# Shaping a minibinder against an ATP-grasp protein

The binder covers a surface of helices and loops on an ATP-grasp domain-containing protein from Gammaproteobacteria, where aromatic and aliphatic side chains lie among charged ones.

Target sequence: MSILILTDIPEWVRPLVDLLESRGIKVQVADDPEEIVANGLIVNRVSSLLAERDKAQADRITHSLRTWEAEGRSVINGSLCFQTGYSKLDQAKLFTECGVLTPLTYPAVPGGRAIHGQAVLLKPPAGGFGRGIRMLEDGEPAPDGLFSRDEGWIEQELLTAADGCVHRIEVLGSDILYEARSPIQADQFNYCLAHPESYVTLRAPGEIAPKVTESVKKILRAARMELGAVEYLLDEKDNPVFIDLNPVSSFHPGATAILGHDPLDATASYLIHRSEGLKKKGQR

Starting minibinder, 88 residues: MSKLEEAVIKLLELLHEYLPGVEDEITYEDVASFIRQARGSANYGNFFKPLYEFLYSKIPDIPDKTIKKLFESEELIEFAKRIFKELN

A model of the two together, with the target as the first chain:
Amino acid sequence: MSILILTDIPEWVRPLVDLLESRGIKVQVADDPEEIVANGLIVNRVSSLLAERDKAQADRITHSLRTWEAEGRSVINGSLCFQTGYSKLDQAKLFTECGVLTPLTYPAVPGGRAIHGQAVLLKPPAGGFGRGIRMLEDGEPAPDGLFSRDEGWIEQELLTAADGCVHRIEVLGSDILYEARSPIQADQFNYCLAHPESYVTLRAPGEIAPKVTESVKKILRAARMELGAVEYLLDEKDNPVFIDLNPVSSFHPGATAILGHDPLDATASYLIHRSEGLKKKGQR
Amino acid sequence: MSKLEEAVIKLLELLHEYLPGVEDEITYEDVASFIRQARGSANYGNFFKPLYEFLYSKIPDIPDKTIKKLFESEELIEFAKRIFKELN
């Protein structure tokens, strides 16, 4: 049984591939869905930012993932999770529909506003590290010619993180691996960038508040996410307010101490387990 | 010179080699900011996805084959392995 990795950045997955192969697993890496013809577990490691660069290709990949799912293939993460990962608007809808708190979010209105009476964030449809996020003051309209793309930009309620931190929950399967807390940069609106000289604090699952754990479970189920992370801010009542869903893992170097093992080893073991489950059920 | 400054200079040199004329789009401080954020990764592979995102954000029209040539370079792969070990 092979593990079949779809990725636009082969070097990104190389340590995982090496680890799987060292355990005797046959691994195929492809950047084109049409090259994936073998039986086995399909692991999607395409960057969510591909949609910003090539929306049509991201949509073709989403279609291929859906097709494999409809054929009964196992795909991690599946098409819903991948598509949600490159659409900030779909993320907000998913958070709302699964019953977790999220900032008020609307499609951006070129030359106008959706939210009145407060400052807002204007966010690109896809992106990491806070790129392209800008604050609009109360009454300040969005630009008429929204950046290089008009589609999928959002206007979002500006929140103040009560503890001054962004919280990232890394997950594997249905489990929380750890929480990372990062101080927000001094301009307070750039949730996606930790302060460059800041200290990241890690917490084990047992240190995470039950209301956070319960919310994360809802999100994982709604998105069908098995690999990746979710991010939240705390409001003044210590409620988690979810702001991002990332279908790709990004492990902190301190995670090994929290887990007692390398999180990449855990990822490989999880994928092998899922692949072996296919053989037992006679699935593709 | 600090380890961080050496890393910034080396990455900037690699970028200029594969992306002629990018000095108007990517500054020393841009690269320094990127490295400060990227050094917190648990394995060297996690350098490449943020680097792809960084380059695309600065130069949206970069041809795919240029990025692939840069990413396949032995020098960049060894740089990623070094920054993971030395700056964490």

Every structure and every verdict on binding here comes from computation, and none from measurement. Each mutant is made from the best design so far and compared with it.

## The loop and helix beside target Phe251

Would a mutant with binder Ala42 to Leu be preferred over the starting design? No, it is predicted to bind far worse. Ala42, in a loop, rests against target Phe251. The mutant cannot be placed reliably on the target, so crowding by leucine is only a possible explanation.

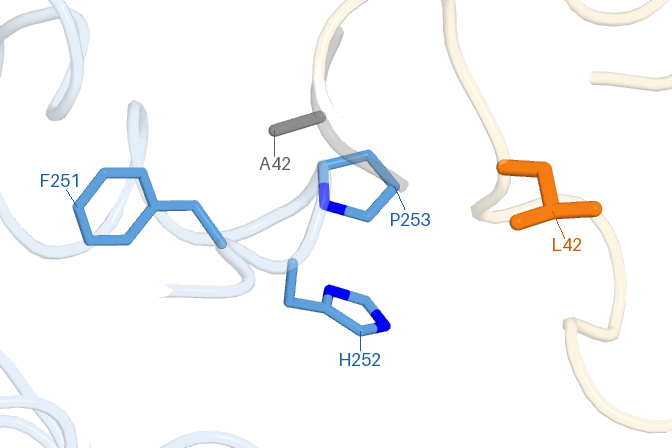
Ala42 to Leu, overlaid on the earlier pose near target Phe251, His252 and Pro253, with the old side chain gray, the new one orange and target residues blue. Only one of the repeated predictions is pictured each time, with dashes for its possible hydrogen bonds; the text counts only contacts that most of the models share.

Does binder Asn46 to Gln help or hurt? It helps greatly in the prediction, and is carried forward. Asn46, in helix 3, only grazes target Trp12 and Phe251. Glutamine lies against target Ser250 and Phe251 and hydrogen-bonds to the Phe251 backbone. Its extra methylene probably brings the amide within reach.

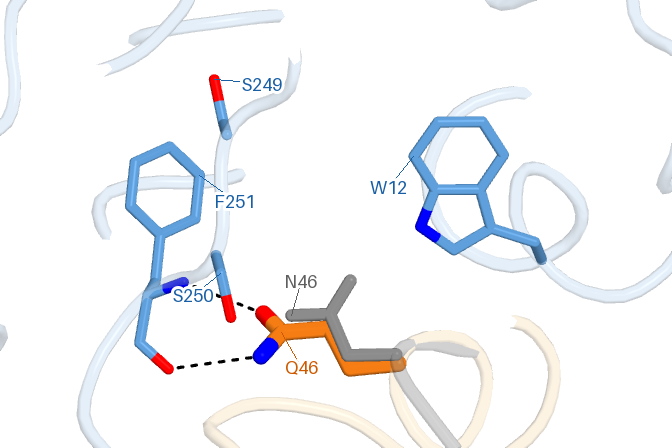
Asn46 to Gln beside target Trp12, Ser250 and Phe251.

## Helices 3 and 4 and the neighboring loop

Is pairing binder Phe48 to Leu with Phe71 to Tyr likely to hurt the interaction? Yes, predicted binding falls sharply. Phe48 in helix 3 meets target Glu11 and Trp12, while Phe71 in helix 4 meets target Ile9 and Glu11. Removing one ring and adding a hydroxyl to the other may disturb this patch, but no dependable pose emerges and neither replacement is tested alone.

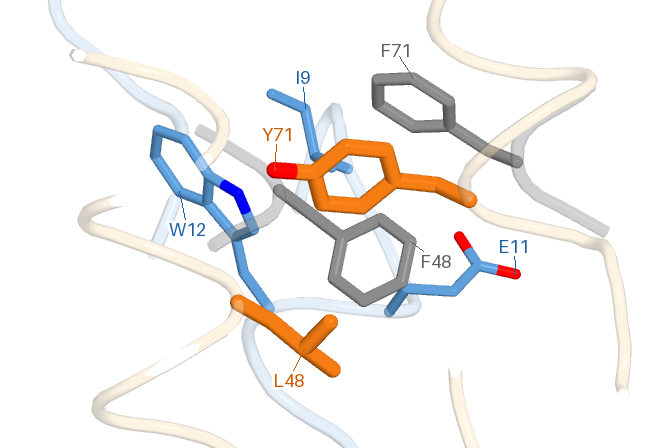
Phe48 to Leu and Phe71 to Tyr beside target Ile9, Glu11 and Trp12.

Is binder Pro50 to Leu an upgrade? No, more of a sidegrade: predicted binding is about the same, and proline stays. Neither residue keeps a consistent hold on the target from this helix 3 position. Binder Phe48 loses its packing with target Trp12, and binder Lys49 with target Ile9, at no evident cost.

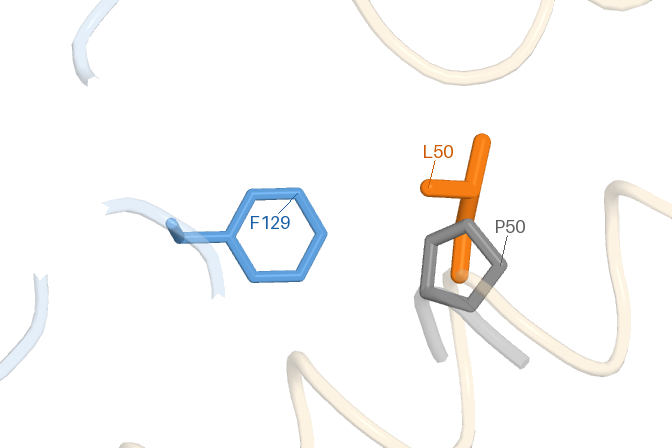
Pro50 to Leu near target Phe129.

Would binder Gly40 to Arg with Gln46 to Met be preferred for engaging the target? No, the best design so far is predicted to bind better. Gly40, in the loop, only skims the target, whereas arginine hydrogen-bonds to target Ser198. Methionine still contacts target Ser250 and Phe251 but lacks the amide that bonded to the backbone. That loss may outweigh the new bond, though the two effects are not separated.

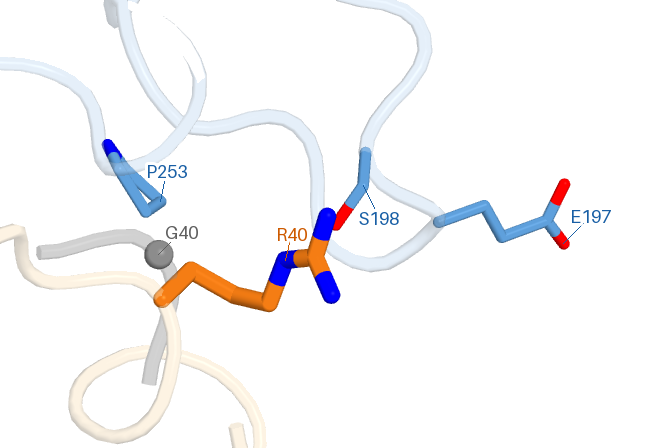
Gly40 to Arg near target Glu197, Ser198 and Pro253.

Does binder Phe48 to Leu with Glu53 to Ser help or hurt? It hurts predicted binding badly. From helix 3, Phe48 covers target Glu11 and Trp12, and Glu53 leans on target Leu49 and Phe129. Smaller side chains may leave both patches underfilled, although the mutant's placement is too uncertain to show it.

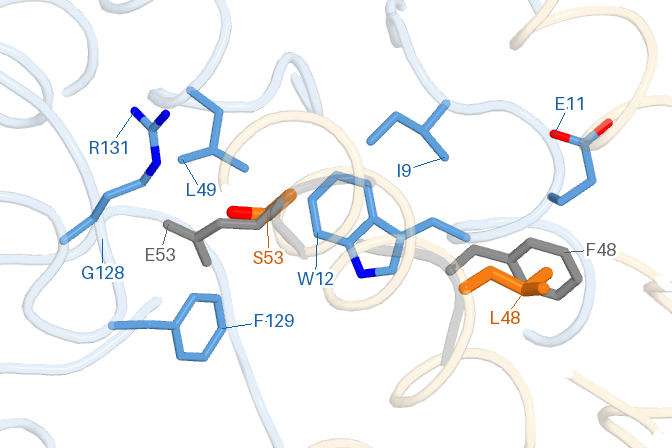
Phe48 to Leu and Glu53 to Ser, overlaid on the earlier pose near target Glu11, Trp12, Leu49 and Phe129.

Is binder Gln46 to Met with Tyr56 to Pro likely to hurt? Yes, the computed loss is large. Methionine keeps only target Ser250, giving up the packing and hydrogen bond at Phe251. Proline loses the tyrosine's contact with target Arg53, and binder Phe48 slips off target Trp12. Lacking a backbone NH, proline may also distort helix 3, but its share of the damage is unknown.

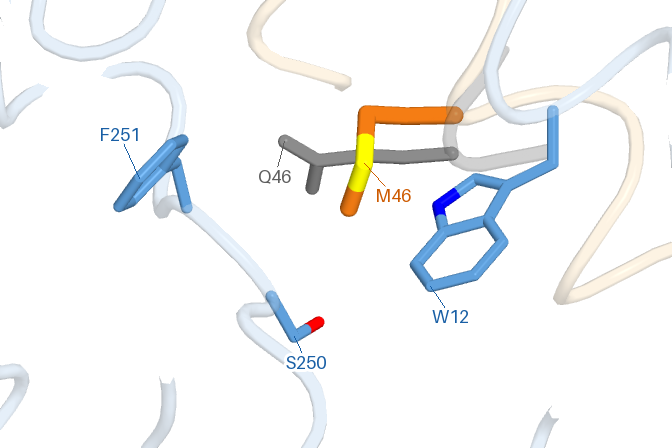
Gln46 to Met beside target Trp12, Ser250 and Phe251.

Is binder Phe48 to Tyr with Glu53 to Asp an upgrade? No, it is a steep predicted downgrade. Both replacements look conservative, yet one adds a hydroxyl near target Glu11 and Trp12, and the other shortens the reach toward target Leu49 and Phe129. With no trustworthy pose, the cause stays open.

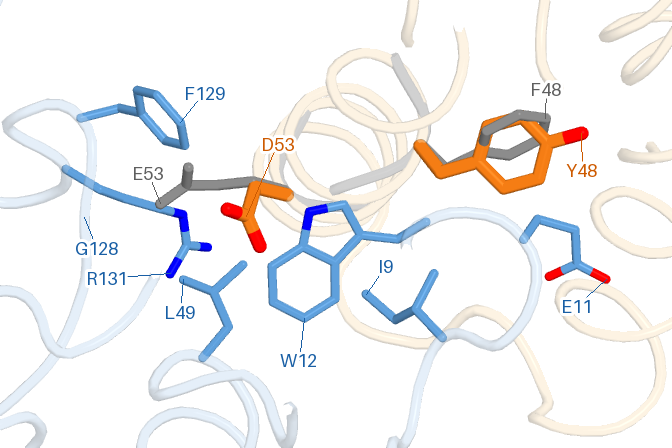
Phe48 to Tyr and Glu53 to Asp, overlaid on the earlier pose near target Glu11, Trp12, Leu49 and Phe129.

## Around target Ile9, Pro15 and Phe251

Would binder Ala42 to Gly with Phe71 to Asn be preferred? No, the best design so far is expected to bind far better. Glycine keeps the backbone-to-backbone hydrogen bond with target Phe251 but has no methyl to press against it. Asparagine retains target Glu11 and loses Ile9. Binder Phe48 also parts from target Trp12, and binder Tyr52 from target Arg53, suggesting a broadly loosened interface.

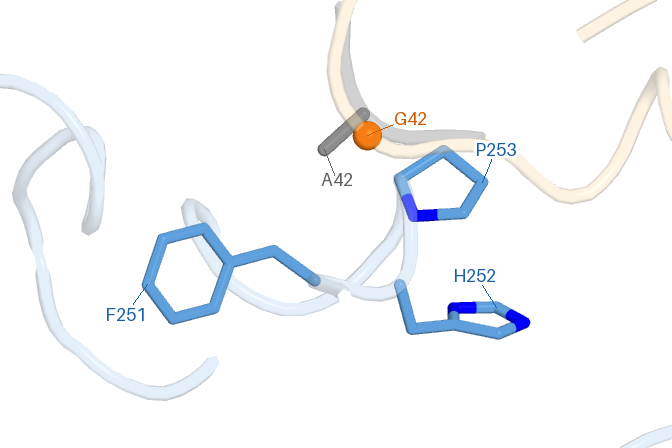
Ala42 to Gly beside target Phe251, His252 and Pro253.

Does binder Phe48 to Tyr with Phe71 to Leu help or hurt? It hurts, according to the model. Tyrosine preserves the contacts with target Glu11 and Trp12, but leucine scarcely reaches target Ile9 and Glu11. This points toward the missing ring at position 71 without clearing the tyrosine.

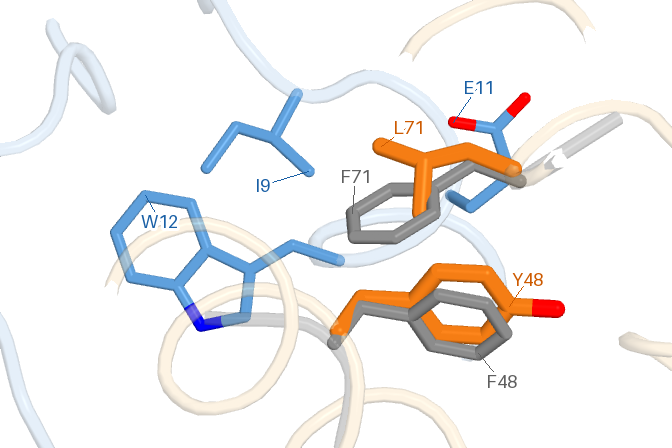
Phe48 to Tyr and Phe71 to Leu beside target Ile9, Glu11 and Trp12.

Is binder Ala42 to Tyr with Asn43 to Ala likely to hurt? Yes, predicted binding is much weaker. Loop position 43 still touches target Pro15. Tyrosine spreads over target Phe251, Asp262, Pro263 and Leu264 and hydrogen-bonds to Asp262, while binder Tyr44 gains a hydrogen bond to target Asp18. However, position 42 loses its backbone bond to Phe251, binder Gln46 leaves target Ser250, and binder Lys49 leaves target Ile9. The added contacts may come at the price of a well-seated loop.

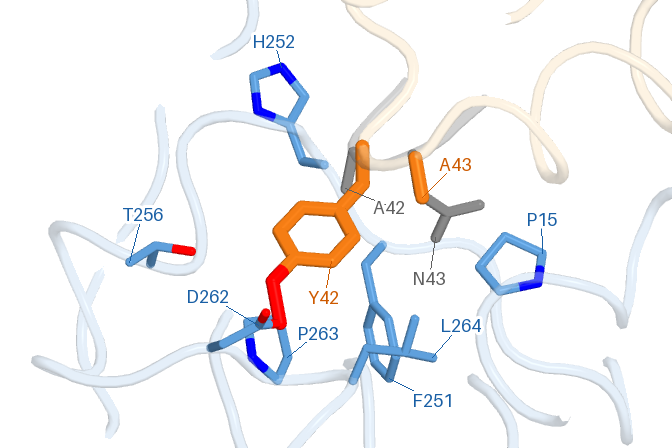
Ala42 to Tyr and Asn43 to Ala near target Pro15, Phe251, Asp262 and Leu264.

Is binder Ala42 to Gln with Asn43 to Phe an upgrade? No, the prediction is a severe downgrade. The original pair sits against target Phe251 and Pro15, and the mutant finds no convincing placement. The loop may tolerate extra bulk poorly, though neither replacement can be singled out.

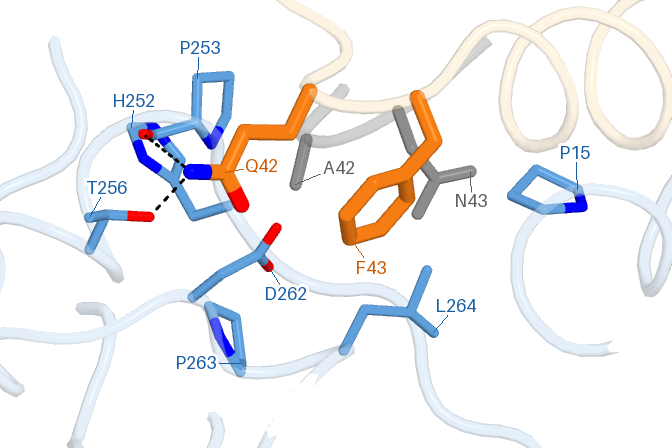
Ala42 to Gln and Asn43 to Phe near target Pro15, His252 and Asp262.

## The surface around target Trp12

Would binder Gly40 to Leu with Lys49 to Leu be preferred? Yes, it is predicted to bind better, and both replacements are carried forward. Leu40, like the glycine, only brushes the target. In helix 3, Lys49 contacts target Ile9, Trp12 and Ser47, whereas leucine nestles among target Trp12, Leu49 and Val248. Binder Glu53 gains a salt bridge with target Arg131, and binder Asn88 settles on target Pro253. A nonpolar side chain plausibly suits the hydrophobic patch better than lysine does, but neither leucine is tested alone.

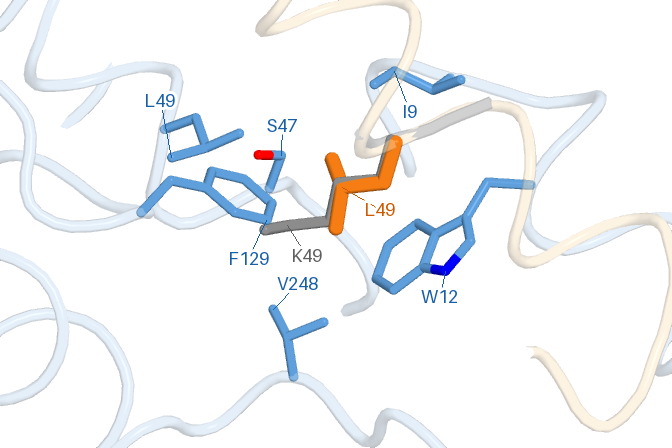
Binder Lys49 to Leu among target Trp12, Leu49 and Val248.

Does binder Ile35 to Leu with Gln46 to Asn help or hurt? It hurts predicted binding. Position 35, in helix 2, makes no lasting target contact with either residue. Asparagine hydrogen-bonds to target Trp12 but surrenders glutamine's packing against target Ser250 and Phe251 and its backbone bond. Given the earlier single replacement at position 46, the shorter amide is the likelier cause.

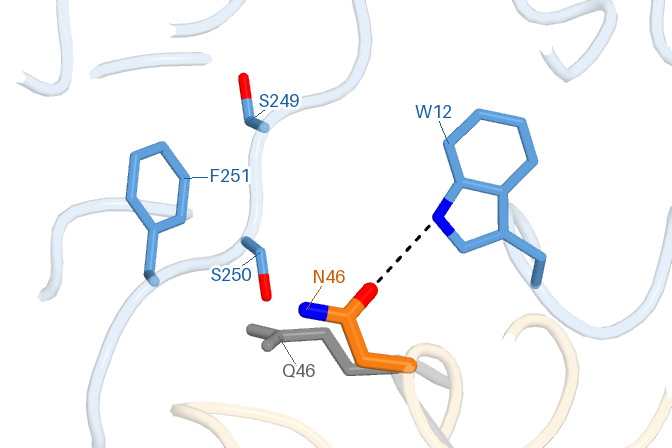
Gln46 to Asn beside target Trp12, Ser250 and Phe251.

## What this surface asks of a binder

The best design overall carries Gly40 to Leu, Asn46 to Gln and Lys49 to Leu. It has a confidently modelled interface and is predicted to bind far better than the start.

Final sequence: MSKLEEAVIKLLELLHEYLPGVEDEITYEDVASFIRQARLSANYGQFFLPLYEFLYSKIPDIPDKTIKKLFESEELIEFAKRIFKELN

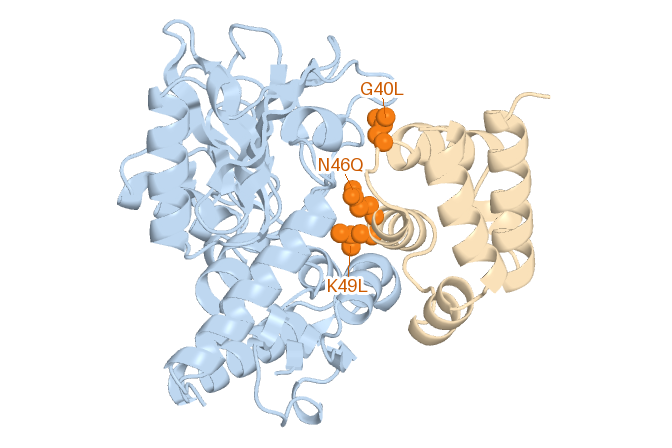
The final complex, with the target pale blue, the binder pale orange and side chains that differ from the start as orange spheres.

The predictions most clearly favor glutamine at binder position 46, an amide long enough to reach the backbone of target Phe251. They also favor leucine at binder position 49, tested together with Leu40, against target Trp12, Leu49 and Val248.

They support keeping the binder's small Ala42 against target Phe251, and its Phe48 and Phe71 rings over target Ile9, Glu11 and Trp12. Binder Glu53 spans target Leu49, Phe129 and Arg131, and binder Tyr56 covers target Arg53. Binder Asp64 and Lys68 form salt bridges with target Arg53 and Asp31, respectively, though neither is varied.

Although most of the evidence comes from paired replacements, the predictions argue against enlarging or removing the side chain at binder position 42, altering Phe48 or Phe71, shortening Glu53, putting proline at 56, or trading hydrogen bonds to the target's Phe251 backbone for contacts elsewhere.